Client: The target is prostaglandin E synthase 3: MQPASAKWYDRRDYVFIEFCVEDSKDVNVNFEKLTFSCLRGSDNFKHLNEIDLFHCIDSNDCKHKRTDRSIFCCLRKGESGQSWPRLTKERAKLNWLSVDFNNWKDWEDDSDEDMSNFDHFSEDSQNSDDEKMPDLE

The starting antibody Fv is: VH: QVQLVQSGAEVKKPGSSVKVSCKASGYSIKYHITEWVRQAPGQGLEWMGIILLLADATDYNQRFKGRVTITADESTSTAYMELSSLRSEDTAVYYCARNSSSLGNADPLWGQGTLVTVSS VL: DIVMTQTPLSLSVTPGQPASISCRSSQSLVNSKGNTLLHWYLQKPGQSPQLLIYEASNRLSGVPDRFSGSGSGTDFTLKISRVEAEDVGVYYCMQRLETPATFGQGTKLEIK

Backbone model:
């Protein structure tokens, strides 16, 4: 088993992770430990990522969505407004993990981020298949 | 005012190194992506690399990896690009930029450019 | 590396007439979220580059509405509906889907 390649970015209320696996099957995300596993679609190779997070999250308010290209995870921060300088608790260089520079936004002040977007996880619908679903493959 | 001010022009010999500074005024560089782009005389733009100091993250154009080092100093709000083993082909204007593609909430911002001339 | 190809490389336009610049990428610039990571820049003579259009079609605040971007996938177009003297310079497309970010060769716009 190998970890899947992943990239992440920080927001005021959330941390987002993209696991870059095409045509994934049997996707399982456990937000209590943060573990990710799946089968790669091309050859059924098993991926496993175990992530000890930098800060706590509210595991009951985390979501994931599978697309043909990726699995997106949205992690609700336990403490809103706290910047994460890295995804992991330990300062370690992981060859499978990188910063998603293209999604990194400037949010350093403590003014309101738009909390109205909290009720709609609209990022799922832009890349989704024809149907809303948890990824149970 | 919010601006990026780069260090002055340099003349270098082949085989030496150059370190160009890019000072951010009016904001903290820690929370913003800073990129480096160069332009040889009469030529197009070439992306060199990117830094996000908050996450201690850098990425480089593979063409330059091993010769280019991008760093930043939070206390002076200054980014640096160092290019080693200089050749005449490295003669160019070097630019730093913040949010050059409008990916974040901050307005795009470019430094004035730094001419580096490599000649014997 | 994603190769960006611009045409034409040089363009001479009578003031008030339209101009059109084409940019083609060696692969799709649509990311997994459906965003198109293609951007247009203008470098006026003696100046730093400046962003005009981001994500194929979004005009940056302060850019005149005579500039428009279109296209998706691999084929993109920048249009200027009525060229003015201040539009002189070199126009670049750039992709940010993959590292390294790459630019087209540039299109020099001149007034005749």
């Amino acid at each position: 088993m190998q970890p899947a390649s992943a990239k992440w970015y920080d927001r005021r209320d959330y941390v987002f992770i993209e696991f870059c696996v095409e045509d994934s099957k049997d996707v399982n995300v456990n937000f209590e430990k943060l573990t990710f596993s799946c089968l790669r679609g091309s050859d059924n190779f098993k991926h496993l990522n175990e992530i000890d997070l930098f800060h706590c999250i509210d595991s009951n308010d985390c979501k994931h969505k599978r697309t043909d290209r990726s699995i997106f995870c949205c992690l609700r921060k336990g403490e809103s407004g706290q910047s994460w300088p890295r995804l992991t608790k330990e300062r370690a260089k992981l060859n499978w993990l990188s910063v998603d520079f293209n999604n990194w936004k400037d949010w350093e002040d403590d003014s309101d981020e738009d909390m109205s977007n909290f009720d709609h996880f609209s990022e799922d619908s832009q890349n989704s298949d024809d149907e809303k679903m948890p990824d149970l493959e | 005012q919010v601006q990026l001010v780069q260090s002055g022009a340099e003349v270098k010999k082949p085989g030496s190194s150059v370190k160009v500074s890019c000072k951010a005024s009016g904001y903290s560089i820690k929370y913003h992506i800073t990129e480096w782009v160069r332009q040889a005389p009469g030529q197009g733009l070439e992306w060199m690399g990117i830094i996000l100091l908050l996450a201690d993250a850098t990425d480089y154009n593979q063409r330059f990896k091993g010769r280019v080092t991008i760093t930043a100093d939070e206390s002076t709000s200054t980014a640096y690009m160092e290019l080693s083993s200089l050749r005449s082909e490295d003669t160019a204007v070097y630019y730093c930029a913040r949010n050059s593609s409008s990916l974040g909430n901050a307005d795009p911002l470019w430094g004035q450019g730094t001419l580096v001339t490599v000649s014997s | 590396d994603i190769v960006m190809t611009q045409t034409p490389l040089s363009l001479s336009v009578t003031p008030g007439q339209p101009a059109s610049i084409s940019c083609r990428s060696s692969q799709s610039l649509v990311n997994s979220k459906g965003n198109t990571l293609l951007h247009w820049y203008l470098q006026k003579p003696g100046q730093s580059p400046q962003l005009l259009i981001y994500e194929a079609s979004n005009r940056l605040s302060g850019v005149p509405d005579r500039f428009s971007g279109s296209g998706s996938g691999t084929d993109f177009t920048l249009k200027i509906s009525r060229v003015e003297a201040e539009d002189v310079g070199v126009y670049y497309c750039m992709q940010r889907l993959e590292t390294p970010a790459t630019f087209g060769q540039g299109t020099k716009l001149e007034i005749k």

Consultant: All structures and binding effects here are computed predictions, not measurements.

Client: Numbering each chain sequentially, does N to Y at heavy-chain position 105 leave binding intact?

Consultant: Yes, predicted binding is essentially untouched. In CDR-H3, asparagine hydrogen-bonds to the backbone of target D106, whereas tyrosine rests against target D106 and D109. The trade appears even, and the parent sequence stays.

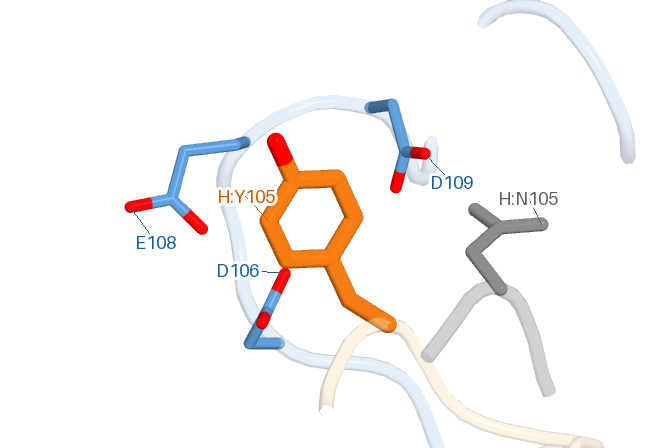
N to Y at heavy-chain position 105 near target D106, E108 and D109, with the old side chain gray, the new orange and target residues blue. In every panel, a dashed line is a polar contact in that particular model; the description keeps to bonds found in a majority of the models.

Client: I only have budget for variants that improve binding. Does A to V at heavy-chain position 55 qualify?

Consultant: It qualifies; predicted binding goes up. This CDR-H2 alanine only grazes target P85 and V99, while valine nestles against both, plus W8 and W104. Its extra methyl groups probably fill a hydrophobic hollow, outweighing the contact heavy-chain L54 loses with target P85. Valine joins the parent sequence.

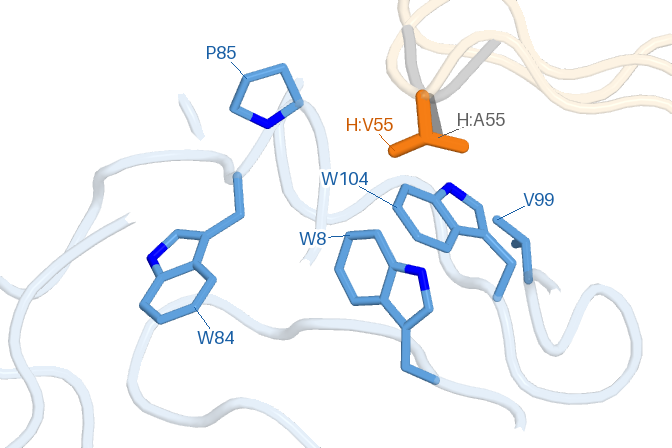
A to V at heavy-chain position 55, overlaid among target W8, P85, V99 and W104.

Client: How do heavy-chain L to N at position 52, N to Y at 99 and L to N at 103 alter recognition of the target?

Consultant: Modelled recognition worsens. Heavy-chain N52 still meets target F101 and W104, but an amide probably suits those rings less than leucine does. In CDR-H3, Y99 makes little contact and N103 hydrogen-bonds to target E113. The binder also shifts, and no single substitution can be blamed.

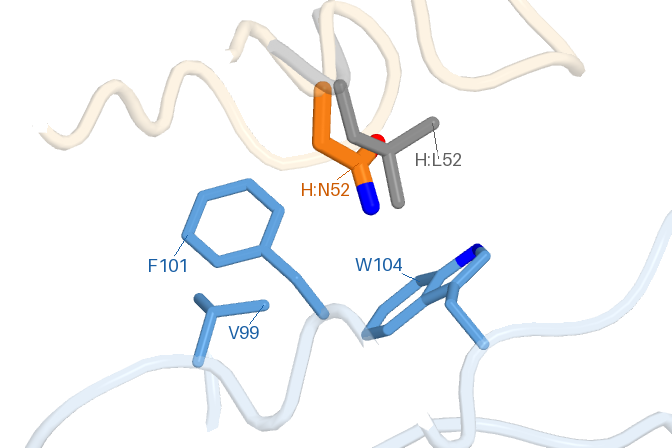
L to N at heavy-chain position 52, beside target F101 and W104.

Client: Would heavy-chain V to A at position 55 and N to R at 99, with light-chain R to T at 96, tighten or loosen the grip?

Consultant: Loosen it, the predictions say. Heavy-chain R99 gains a hydrogen bond to target N102, and light-chain position 96 keeps its backbone bond there. But of valine's four target partners, alanine holds only W104, a plausible cost.

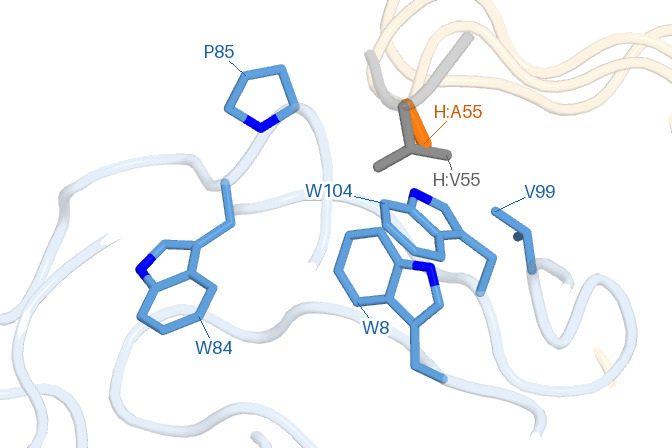
V to A at heavy-chain position 55, among target W8, P85, V99 and W104.

Client: Does the design with V to M at heavy-chain position 55 retain less affinity than the parent sequence?

Consultant: Yes, it is predicted to retain less. Methionine reaches target W8, V99 and W104, but loses P85 as the binder moves. Both side chains are hydrophobic, so valine's compact, branched shape seems to matter.

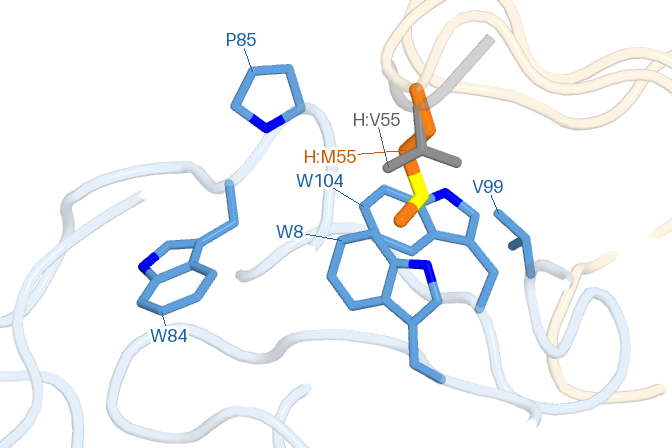
V to M at heavy-chain position 55, among target W8, P85, V99 and W104.

Client: With heavy-chain Y to D at position 31 and L to I at 103, is binding tightened or loosened?

Consultant: Seemingly neither, as modelled. Both original residues only skim the target; aspartate makes no lasting contact, and isoleucine leans on target N102. Heavy-chain H32 lets go of target D106, perhaps offset by new light-chain hydrogen bonds to target R69 and S70. Neither substitution is kept.

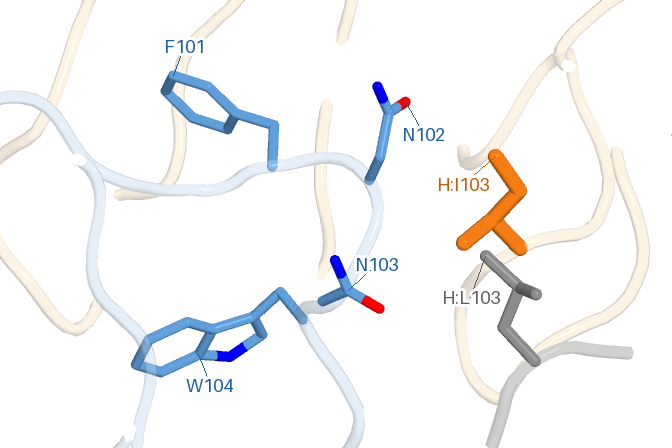
L to I at heavy-chain position 103, near target F101, N102 and W104.

Client: Do heavy-chain H to Y at position 32 and V to A at 55 leave binding intact?

Consultant: No, they impair predicted binding. In CDR-H1, tyrosine preserves histidine's hydrogen bond and packing with target D106. Alanine hardly reaches the walls of the hydrophobic hollow, making it the likelier cause, though this design doesn't separate the two.

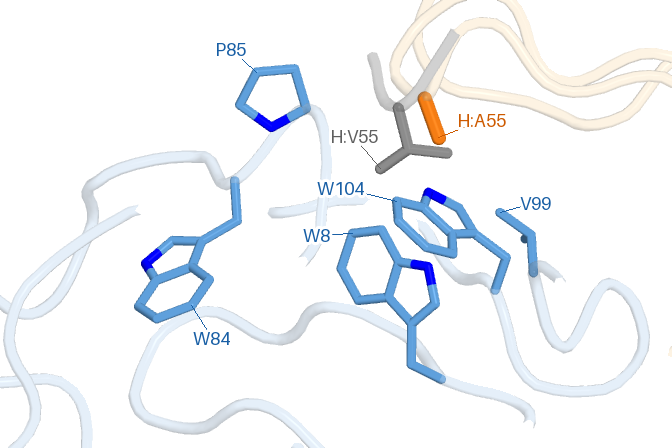
V to A at heavy-chain position 55, with target W8, P85, V99 and W104.

Client: Does heavy-chain L to S at position 54 with V to Y at 55 qualify for my budget?

Consultant: It doesn't; computed binding goes down. Serine gives up leucine's contact with target W104. Tyrosine gains a hydrogen bond to target D10 but loses P85, and heavy-chain H32 separates from target D106. The bulky ring may be displacing the binder.

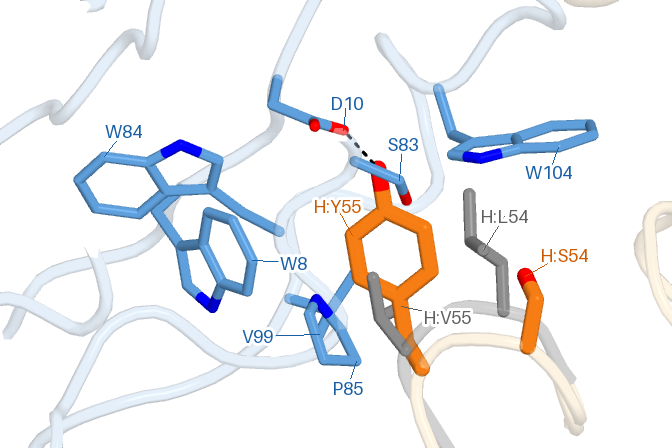
Heavy-chain L to S at position 54 and V to Y at 55, near target W8, D10, P85 and W104.

Client: How does A to I at heavy-chain position 57 alter recognition?

Consultant: Predicted recognition worsens sharply. This CDR-H2 alanine lies against target V99 and F101. With isoleucine, the binder cannot be placed reliably, so its contacts are unknown. My inference is that there is too little room for it.

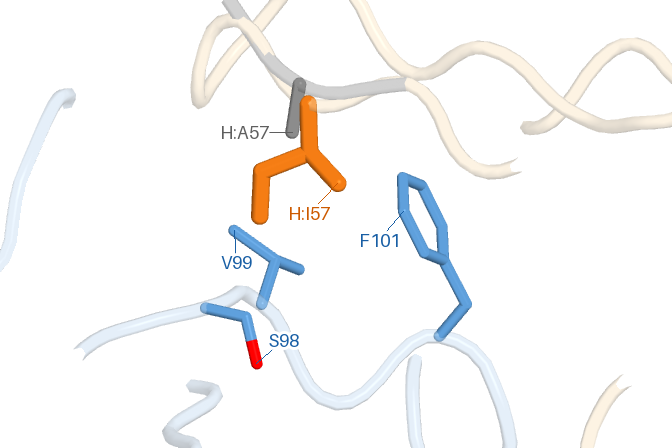
A to I at heavy-chain position 57, laid onto the parent's pose beside target S98, V99 and F101.

Client: Would S to N at heavy-chain position 28, with K to M at light-chain position 33, tighten or loosen the grip?

Consultant: Tighten it, by prediction. In CDR-L1, lysine's hydrogen bond to target Y9 gives way to methionine contacts with target F16, F72 and P134, nonpolar partners that plausibly prefer an uncharged chain. Heavy-chain position 28 loses target F118, while the light chain rearranges its hydrogen bonds around target N102 and N103. Both substitutions enter the parent sequence, their separate effects unknown.

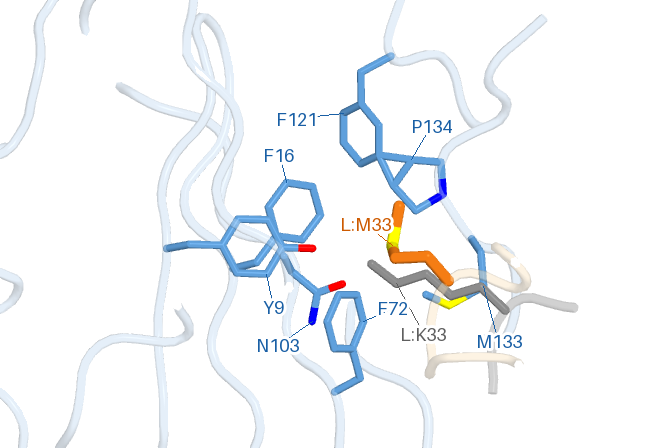
K to M at light-chain position 33, among target Y9, F16, F72 and P134.

Client: Does the design with heavy-chain V to A at position 55 and S to G at 102, plus light-chain M to D at 33, retain less affinity than the parent sequence?

Consultant: Yes, far less is expected. Alanine underfills the hollow, glycine drops serine's faint contacts, and aspartate abandons methionine's nonpolar partners, merely brushing target N103. Weakening two hydrophobic patches together may explain the size of the fall.

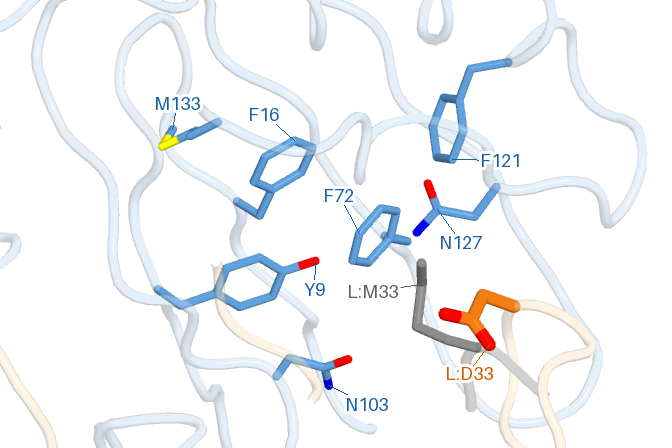
M to D at light-chain position 33, near target F16, F72 and N103.

Client: With heavy-chain H to R at position 32 and D to S at 56, plus light-chain E to Q at 98, is binding tightened or loosened?

Consultant: Loosened, by the look of the model. Arginine forms a salt bridge with target D106, and the other two positions have little or no contact either way. However, heavy-chain N99 and light-chain T99 lose hydrogen bonds to target D106 and N102 respectively, which may outweigh the new charge pair.

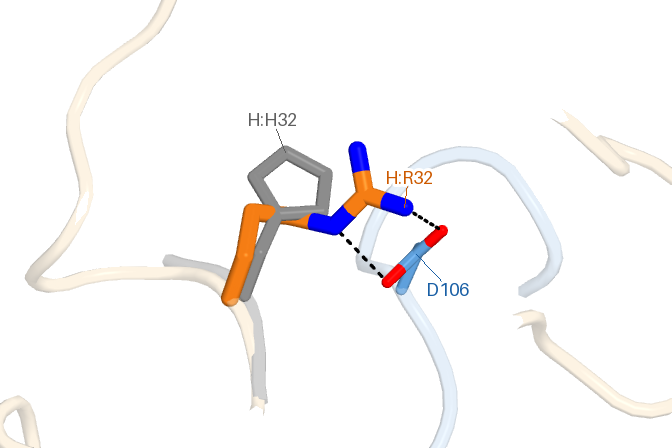
H to R at heavy-chain position 32, beside target D106.

Client: Do light-chain L to F at position 60, R to S at 96 and P to Q at 100 leave binding intact?

Consultant: Yes, and they are predicted to improve it. In CDR-L2, phenylalanine reaches target F121, where leucine has no stable partner. In CDR-L3, serine's backbone hydrogen-bonds to target N102, replacing arginine's packing, while position 100 stays off the target. The shifted heavy chain adds hydrogen bonds to target N102 and D106, although a few contacts elsewhere go. All three are carried forward and share the credit.

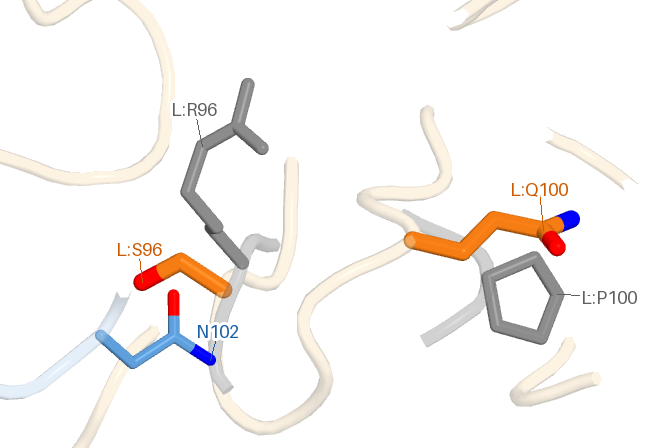
Light-chain R to S at position 96 and P to Q at 100, with target N102.

Client: Does I to V at heavy-chain position 33 earn a place in my budget?

Consultant: It doesn't; predicted binding goes down steeply. Isoleucine presses against target F101 and W104, while valine, one carbon smaller, scarcely reaches F101. Nearby heavy-chain Y31 also loses target E108, D109 and D112, suggesting that a small gap unsettles more of CDR-H1.

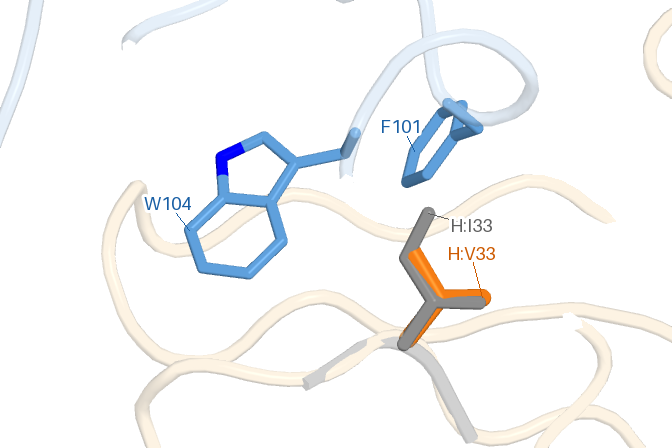
I to V at heavy-chain position 33, overlaid beside target F101 and W104.

Client: How do heavy-chain L to S at position 54 and V to M at 55 alter recognition?

Consultant: Computed recognition worsens greatly. Serine replaces leucine's packing against target S83 with a backbone hydrogen bond and touches W104, while methionine trades target P85 for Y9. Those local changes hardly explain so large a drop, but heavy-chain Y31 again loses its acidic partners, which may contribute.

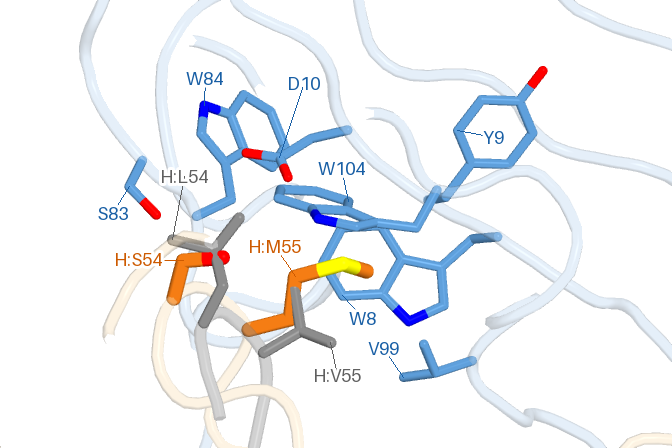
Heavy-chain L to S at position 54 and V to M at 55, near target W8, Y9, S83 and W104.

Client: Which design comes out best?

Consultant: The one combining heavy-chain N28 and V55 with light-chain M33, F60, S96 and Q100. It is predicted to bind far better than the start, with a confidently modelled interface: VH: QVQLVQSGAEVKKPGSSVKVSCKASGYNIKYHITEWVRQAPGQGLEWMGIILLLVDATDYNQRFKGRVTITADESTSTAYMELSSLRSEDTAVYYCARNSSSLGNADPLWGQGTLVTVSS VL: DIVMTQTPLSLSVTPGQPASISCRSSQSLVNSMGNTLLHWYLQKPGQSPQLLIYEASNRFSGVPDRFSGSGSGTDFTLKISRVEAEDVGVYYCMQSLETQATFGQGTKLEIK

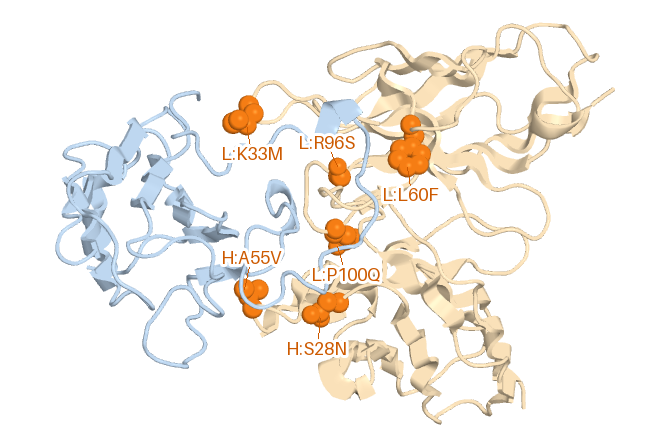
The final complex, with the target pale blue, the binder pale orange and side chains that differ from the start as orange spheres.

Client: What does this target want from a binder?

Consultant: The predictions favor closely fitted hydrophobic side chains around target W8, P85, V99, F101 and W104. On the heavy chain, that means isoleucine at 33, valine at 55 and a small alanine at 57, supported by I50 and L52.

Around that core, they favor hydrogen bonds: heavy-chain H32, N99 and N105 to target D106, heavy-chain Y31 to target D109 and D112, and the light-chain backbone at 96 to 98 to target N102. Target F121 takes nonpolar or aromatic partners, including light-chain L51, Y54 and F60. Light-chain M33 is less certain, since it is never changed alone and its packing doesn't persist in the final complex.

They disfavor shrinking heavy-chain I33, putting isoleucine at heavy-chain 57, or replacing heavy-chain V55 with the smaller or larger residues tried. An added hydrogen bond or salt bridge is not expected to help reliably when the surrounding fit suffers.